How can a protein grip a helical surface crowded with acidic side chains and broken by small nonpolar patches? Charged groups give up water reluctantly, so a partner must compensate for each one it covers. This is the problem posed by a DUF4351 domain-containing protein from Cyanophyceae, approached here with a nanobody.

Target sequence: MKLSPLFSQRLEEATQSGKQEGRREILENLLVFRFGQLDDQLEVIIEQIMELPKEDLNRLILKLSSLSRDELLARFGGKN

Starting nanobody: QVQLQESGGGLVAAGGSLRLSCAASGNISSSSMMGWYRQAPGKERELVASIYSEGEIFYADSVKGRFTISRDNAKNTVYLAMASLKPEDTAVYYCAAKKRLTLSGSGGVVNSKYYWGQGTQVTVSS

Co-folded model of the target and the binder:
């Protein structure tokens, strides 16, 4: 599923408002739709994305629906 | 229905240590993670550390290297060992358990469901 303009806007709005709970929920929805479920690795990746500076998160939102699981793991996986 | 009870908070000098405990009662087998959030006055609640059902662990950047999360499955208890404490760690710490998320029969919206403890105050004096 590609990230629709509506999902991109909602992610940006949640980031601007500082509402971490809304931002996390949107990311969870996106990744469940893309990958079928949230396994532990995807759950950790969401939290690593939540740590990003606002500017970096905004850039990621534009690409998020096109990144594969392997690309997400390469960017965020393996971090302890 | 899961109930969570935190303990171990208190007042400690900067550089000190505390160990928080969270005992869970009820059926936690459906939970995908247990973890610790904290909320300082005037700030949003933030995730501090989490441990997932298959053993993955996450730490917030602000606590990496100082805090350690662990779990005792026989006791359904999660611990947060906090070392090298700083005044910036002062907050109410909440234990949380997250319900395992599955797609609903309506085909759509995944709603995260958390169970929360009542919180335990940690105060780090300078």
């Amino acid at each position: 599923m590609k990230l629709s303009p509506l999902f991109s806007q909602r992610l940006e709005e949640a980031t601007q408002s500082g509402k971490q709970e809304g931002r996390r929920e949107i990311l969870e929805n996106l990744l469940v739709f893309r990958f079928g479920q949230l396994d532990d690795q995807l759950e950790v990746i969401i939290e690593q994305i939540m740590e990003l500076p606002k500017e970096d998160l905004n850039r990621l939102i534009l690409k998020l629906s096109s990144l594969s699981r392997d690309e997400l793991l390469a960017r965020f996986g393996g971090k302890n | 229905q899961v109930q969570l009870q935190e303990s171990g908070g208190g007042l400690v000098a900067a550089g000190g240590s505390l160990r928080l405990s969270c005992a869970a009662s009820g059926n936690i087998s459906s939970s995908s993670m247990m973890g610790w959030y904290r909320q300082a006055p005037g700030k949003e609640r933030e995730l501090v550390a989490s441990i997932y059902s298959e053993g993955e662990i996450f730490y917030a950047d602000s606590v990496k290297g100082r805090f350690t999360i662990s779990r005792d499955n026989a006791k359904n208890t999660v611990y947060l060992a906090m070392a090298s404490l700083k005044p910036e760690d002062t907050a109410v710490y909440y234990c949380a358990a997250k319900k395992r998320l599955t797609l609903s029969g309506s085909g759509g919206v995944v709603n995260s469901k958390y169970y929360w403890g009542q919180g335990t105050q940690v105060t780090v004096s300078s």

Every structure and binding outcome described here is computed rather than measured. Numbering runs sequentially along each chain, not by an antibody scheme. Each variant makes replacements in the working design, the best nanobody so far.

What happens on changing serine 32 to glycine, tyrosine 52 to leucine and leucine 101 to isoleucine? In CDR1, Ser32 hydrogen-bonds to target Glu43. Tyr52 in CDR2 lies against target Asp40, Glu43 and Val44, and Leu101 in CDR3 against target Glu28 and Leu38.

The variant is predicted to bind far worse and has no reliable docking position. Losing the broad aromatic ring may matter, but the three effects cannot be separated.

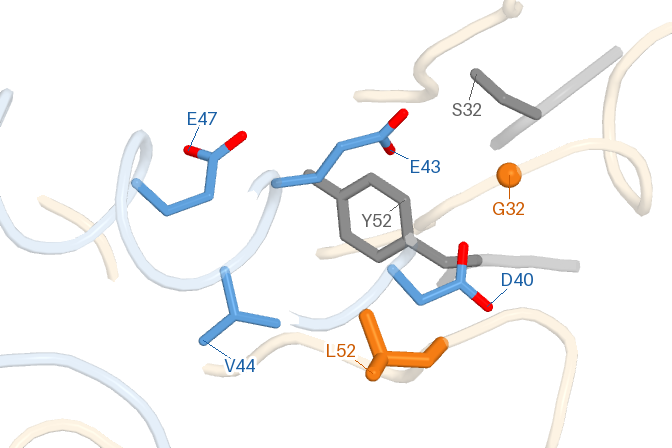
Tyrosine 52 to leucine and serine 32 to glycine, with old side chains gray, new ones orange, and target Asp40, Glu43, Val44 and Glu47 blue. Dashes in these pictures mark polar contacts in a single prediction; a bond that most other predictions lack is treated as absent in the text.

How about lysine 98 to methionine with leucine 103 to methionine, both in CDR3? Lys98 forms salt bridges with target Glu28 and Glu43, while Leu103 rests on target Val32.

The predicted loss is large, and no dependable complex emerges. Neutral methionine cannot pair with the acids, a plausible cause, though the other replacement may contribute.

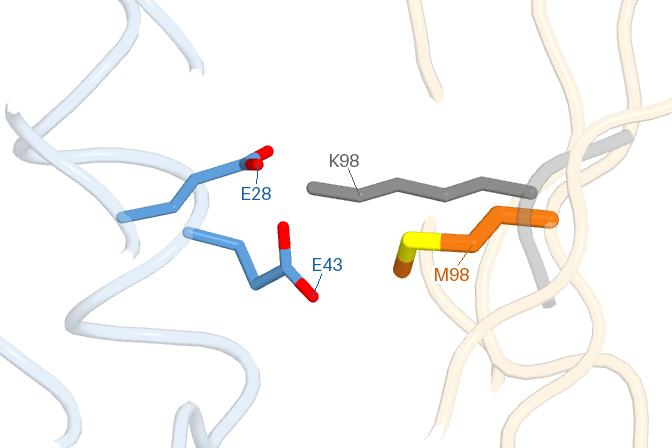
Lysine 98 to methionine, overlaid on the earlier pose beside target Glu28 and Glu43.

What follows from serine 32 to histidine and tyrosine 52 to valine? These again alter the hydrogen bond to target Glu43 and the ring covering target Asp40, Glu43 and Val44.

The pair is expected to hurt badly, leaving the nanobody's placement uncertain. Valine may be too short to stand in for tyrosine, although histidine could also fit poorly.

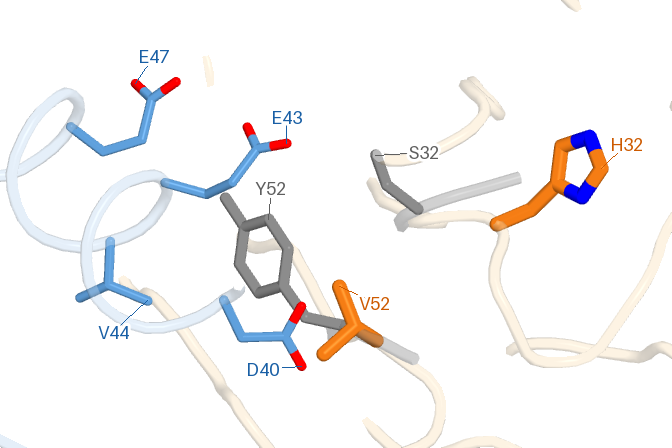
Tyrosine 52 to valine and serine 32 to histidine, overlaid on the earlier pose near target Asp40, Glu43 and Val44.

What does tyrosine 114 to arginine do? This CDR3 tyrosine only grazes target Arg24 and Glu28.

The variant is predicted to bind worse, with no trustworthy arrangement to inspect. One possibility is that repulsion from target Arg24 outweighs any attraction to the neighboring acid.

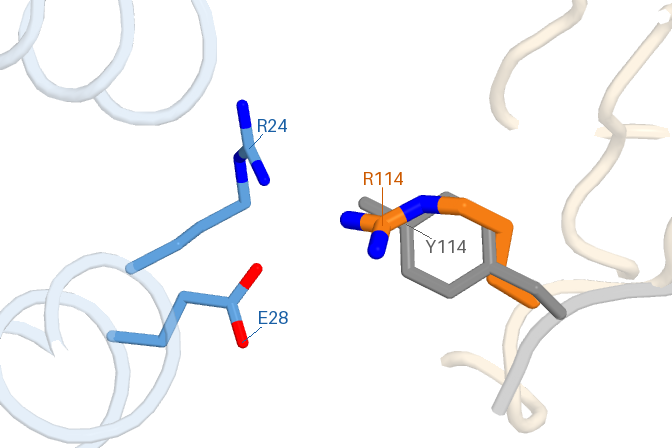
Tyrosine 114 to arginine, overlaid on the earlier pose near target Arg24 and Glu28.

And valine 110 to aspartate? In CDR3, Val110 hydrogen-bonds through its backbone to target Asn29.

This brings a large predicted loss and no clear binding mode. Aspartate has the same backbone, so the likely trouble is a negative side chain close to the target's nonpolar Val32.

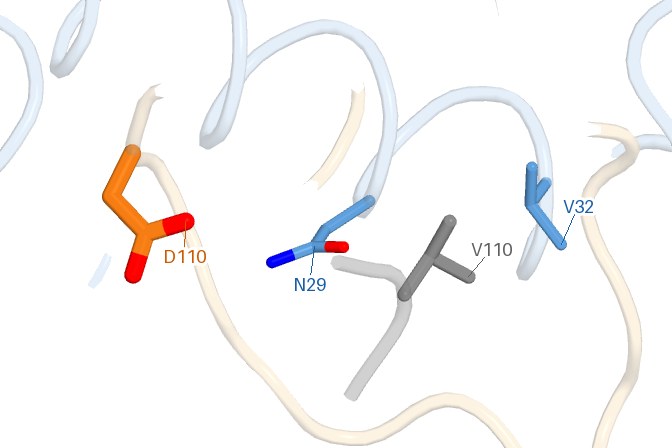
Valine 110 to aspartate, overlaid on the earlier pose near target Asn29 and Val32.

How does glutamate 54 to glutamine fare? In CDR2, Glu54 lies against target Asp40 and makes a backbone hydrogen bond to it, with the two acids close together.

The variant is predicted to bind better and becomes the working design. Gln54 keeps both the packing and the bond, so relief of charge repulsion probably explains the gain. Binder Gly55 and Asp61 add backbone hydrogen bonds to target Asp40 and Glu51, respectively. Target Glu43 gains a salt bridge with binder Arg100 and loses its bond to binder Ser32.

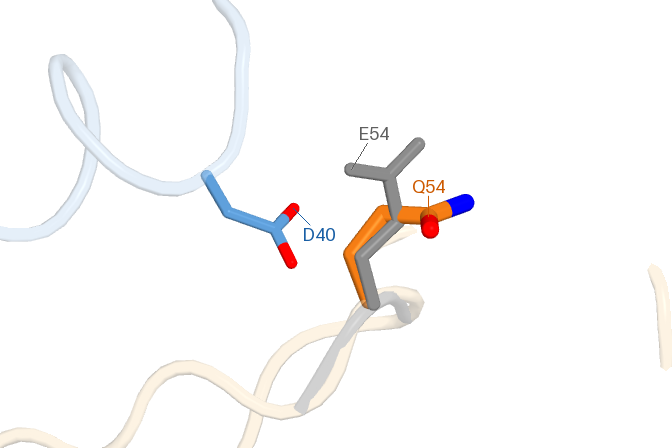
Glutamate 54 to glutamine beside target Asp40.

What comes of glycine 108 to leucine with asparagine 111 to arginine? These CDR3 residues lightly brush target Asn29 and Glu25, respectively.

The result is a predicted gain, and both replacements are carried forward. Arg111 forms a salt bridge with target Glu25, whereas Leu108 still only skims target Asn29. The new charge pair is the likelier contributor, though neither replacement is tested alone.

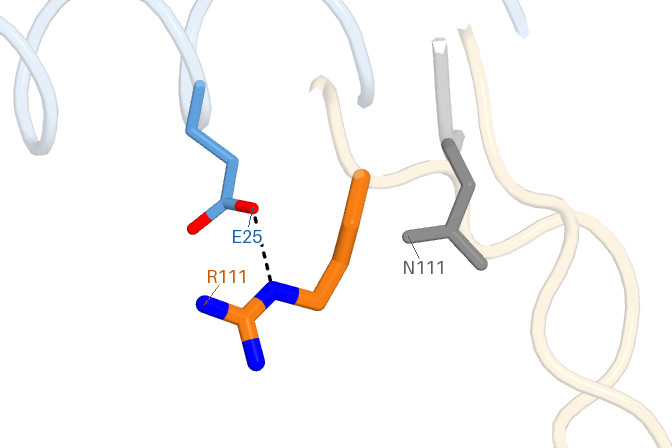
Asparagine 111 to arginine beside target Glu25.

What if glutamate 56 to phenylalanine, lysine 98 to arginine and valine 109 to proline come together? Glu56 in CDR2 meets target Asp40 through packing and a backbone hydrogen bond. Lys98 pairs with target Glu28 and Glu43, and Val109 in CDR3 just reaches target Asn29.

The combination is expected to hurt greatly. Phe56 lies on target Asp40 and Gln41 without the backbone bond, and Pro109 presses on target Asn29. Arg98 keeps its bridges and adds target Glu47, but approaches the target's positive Arg24. Although new hydrogen bonds appear elsewhere, binder Gly55 and Asp61 lose theirs, and binder Phe58 leaves target Val44. Disturbed CDR2 contacts may outweigh the additions.

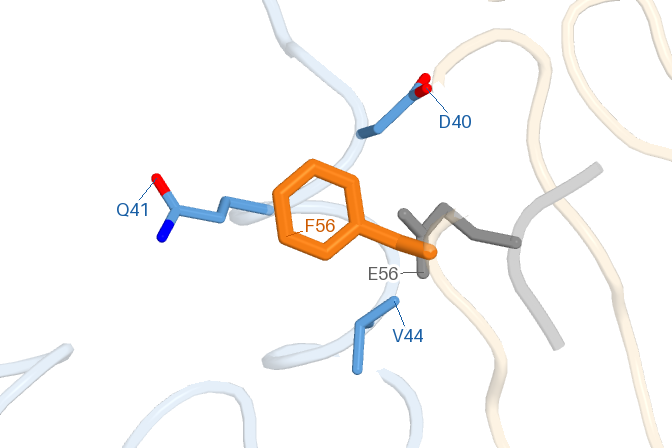
Glutamate 56 to phenylalanine near target Asp40, Gln41 and Val44.

What is the effect of tyrosine 52 to glutamine alone? The ring still covers target Asp40, Glu43 and Val44.

Binding is predicted to be far worse, and no convincing complex forms. This isolates the importance of Tyr52 and suggests that a flexible amide cannot supply its flat packing surface.

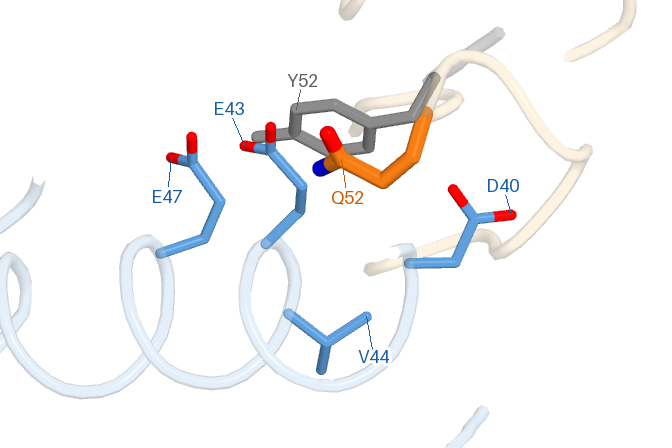
Tyrosine 52 to glutamine near target Asp40, Glu43, Val44 and Glu47.

Where do lysine 98 to arginine, serine 106 to glycine and leucine 108 to glycine lead? Within CDR3, Lys98 bridges target Glu28 and Glu43, Ser106 has no lasting partner, and Leu108 grazes target Asn29.

Predicted binding is essentially unchanged, so the working design stays. Arg98 preserves both bridges, and the glycines gain no partners. Binder Val110 settles against target Asn29, while binder Arg100 leaves target Leu38 and binder Ser112 loses its hydrogen bond to target Glu28. Either positive residue seems acceptable at position 98 in this setting.

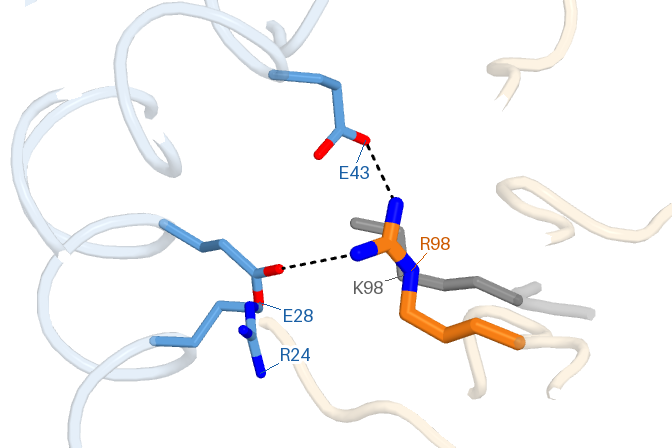
Lysine 98 to arginine near target Arg24, Glu28 and Glu43.

How do phenylalanine 58 to tryptophan, arginine 100 to threonine and arginine 111 to methionine turn out? Phe58 in CDR2 spans target Val44, Glu47, Gln48 and Glu51. In CDR3, Arg100 bridges target Glu28 and Glu43 and touches target Leu38, while Arg111 pairs with target Glu25.

Together they give a large predicted loss. Trp58 retains the packing and adds a hydrogen bond to target Gln48, but both arginines' salt bridges vanish, as do binder Asp61's bond and packing with target Glu51. Removing positive charge from this acidic face is the probable cost.

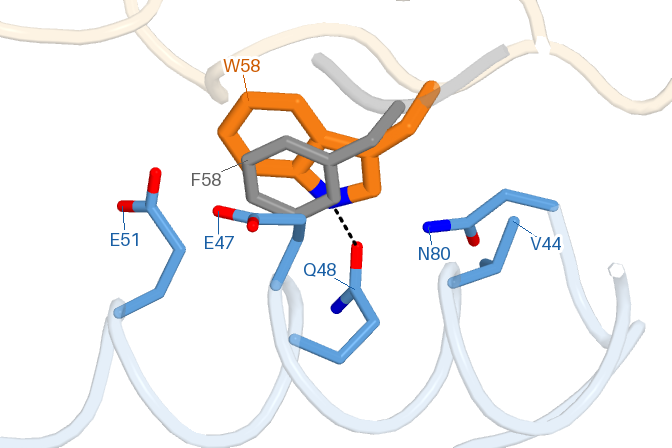
Phenylalanine 58 to tryptophan near target Val44, Glu47, Gln48 and Glu51.

What about glutamine 54 to tyrosine, phenylalanine 58 to lysine and tyrosine 59 to glutamine, all in CDR2? Gln54 holds target Asp40, Phe58 lies along the target helix from Val44 to Glu51, and Tyr59 scarcely meets target Asn80.

This variant is predicted to bind much worse and cannot be placed with confidence. Lysine's charge may be a poor trade for aromatic packing, but its effect is not isolated.

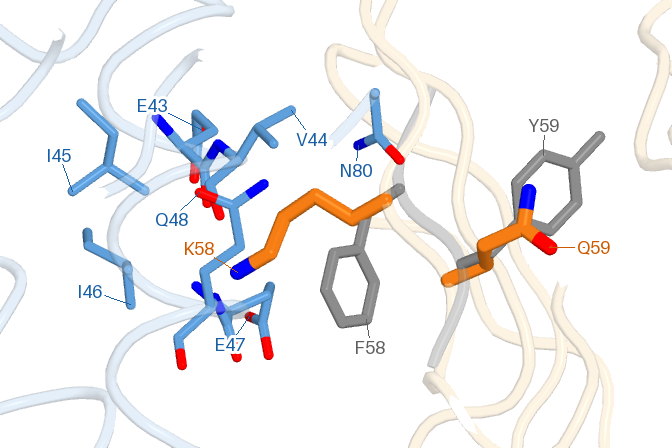
Phenylalanine 58 to lysine and tyrosine 59 to glutamine, overlaid on the earlier pose near target Val44, Glu47, Gln48 and Asn80.

What results from tyrosine 52 to valine, serine 53 to tyrosine and arginine 100 to proline? Tyr52 covers target Asp40, Glu43 and Val44, neighboring Ser53 brushes target Asp40, and Arg100 engages target Glu28, Glu43 and Leu38.

A steep predicted loss follows, with the docking unresolved. Giving up both an aromatic ring and a bridging charge probably contributes, and proline may also distort CDR3.

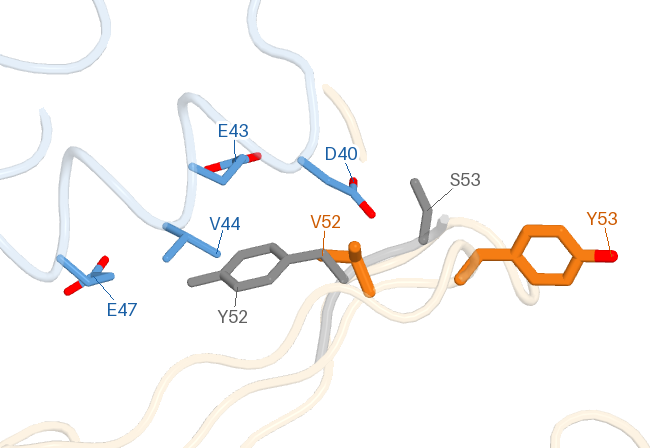
Tyrosine 52 to valine and serine 53 to tyrosine, overlaid on the earlier pose near target Asp40, Glu43 and Val44.

How does the design respond to glycine 55 to serine? The backbone of this CDR2 glycine hydrogen-bonds to target Asp40.

The replacement is expected to hurt severely. The nanobody shifts and Ser55 has no stable contact. Binder Glu56 loses its backbone bond to target Asp40, and binder Arg111 its bridge to target Glu25. The loop may need a backbone shape that glycine adopts most easily.

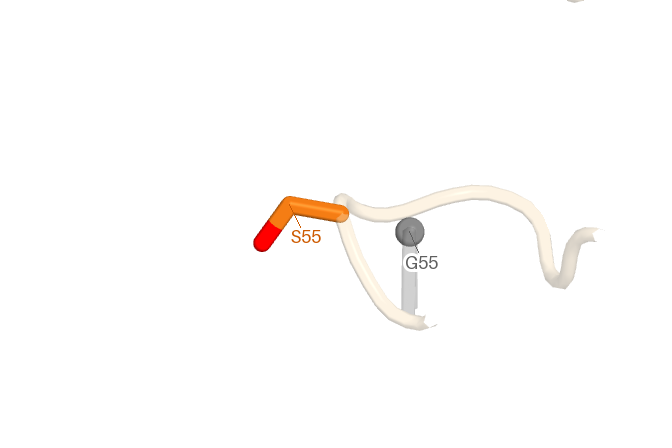
Glycine 55 to serine, with the old binder overlaid on the new pose.

What happens with glutamate 56 to methionine, serine 106 to glycine and valine 109 to isoleucine? Glu56 touches target Asp40 and bonds to it through the backbone, Ser106 lacks a steady partner, and Val109 skims target Asn29.

The variant is predicted to bind better, and all three replacements enter the working design. Met56 keeps the backbone bond and lies across target Asp40, Gln41 and Val44. Gly106 makes a backbone hydrogen bond to target Arg10, and Ile109 makes one to target Asn29 while nestling against target Val32 and Phe33. Binder Ser53 also gains a backbone bond to target Asp40, and binder Leu108 packs against target Asn29. Less negative charge and fuller nonpolar contact plausibly share the credit.

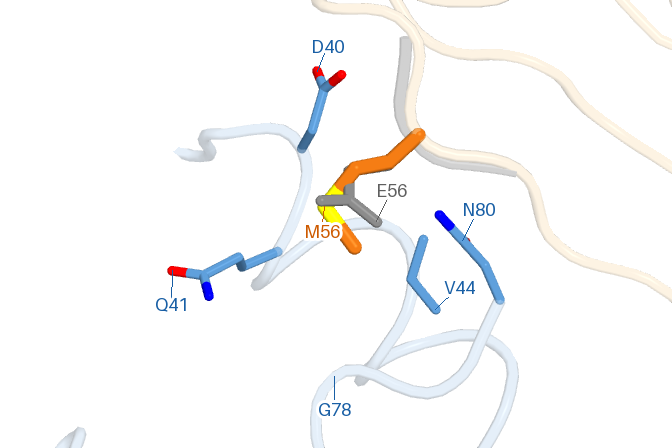
Glutamate 56 to methionine near target Asp40, Gln41 and Val44, with the old binder overlaid on the new pose.

What do glycine 55 to arginine and arginine 100 to lysine bring? Gly55 bonds through its backbone to target Asp40, while Arg100 bridges target Glu28 and Glu43 and rests on target Leu38.

The predicted loss is large. Arg55 finds no lasting partner, and Lys100 retains only target Glu43. Target Asp40 loses binder Gln54's packing and binder Met56's backbone bond, and binder Leu108 no longer packs against target Asn29. This again suggests a need for glycine at position 55, though lysine's shorter reach may add to the cost.

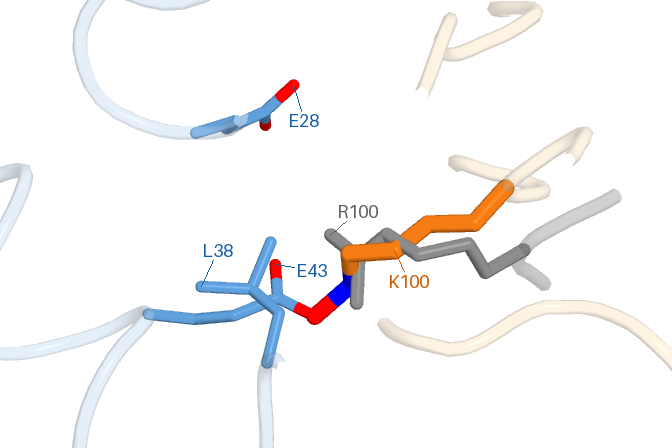
Arginine 100 to lysine near target Glu28, Leu38 and Glu43.

The best design overall combines glutamate 54 to glutamine, glutamate 56 to methionine, serine 106 to glycine, glycine 108 to leucine, valine 109 to isoleucine and asparagine 111 to arginine. It is predicted to bind far better than the start, with a confidently modelled interface.

Final nanobody: QVQLQESGGGLVAAGGSLRLSCAASGNISSSSMMGWYRQAPGKERELVASIYSQGMIFYADSVKGRFTISRDNAKNTVYLAMASLKPEDTAVYYCAAKKRLTLSGGGLIVRSKYYWGQGTQVTVSS

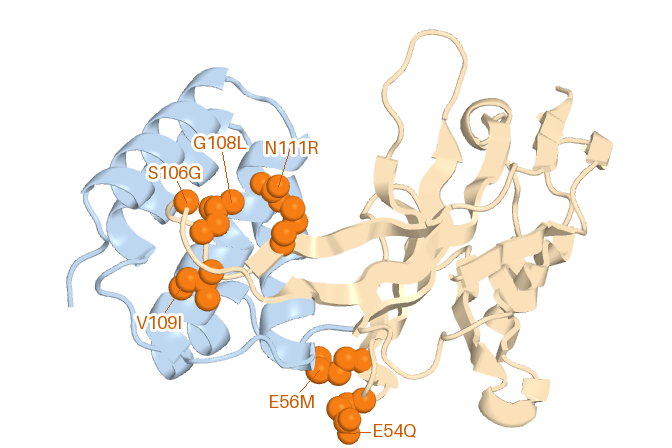
The whole final complex, with the target pale blue, the binder pale orange, and side chains that differ from the start as orange spheres.

For this target, the predictions favor a CDR2 whose backbone, from binder positions 53 to 56, surrounds target Asp40 with hydrogen bonds. That stretch does best with neutral glutamine at 54, glycine at 55 and, as part of a combined change, flexible methionine at 56. Aromatic Tyr52 and Phe58 flank it and cover the target helix, with the firmer evidence for Tyr52.

In CDR3, they favor positive side chains at 98 and 100 facing target Glu28 and Glu43, and at 111 facing target Glu25. Nonpolar residues at 108 to 110 suit the patch around target Asn29, Val32 and Phe33. The predictions argue against acids at binder positions 54 and 110, giving up the aromatic rings or bridging charges, and replacing Gly55. They also discourage adding positive charge indiscriminately: it appears useful where it reaches a target acid without sacrificing packing or loop shape.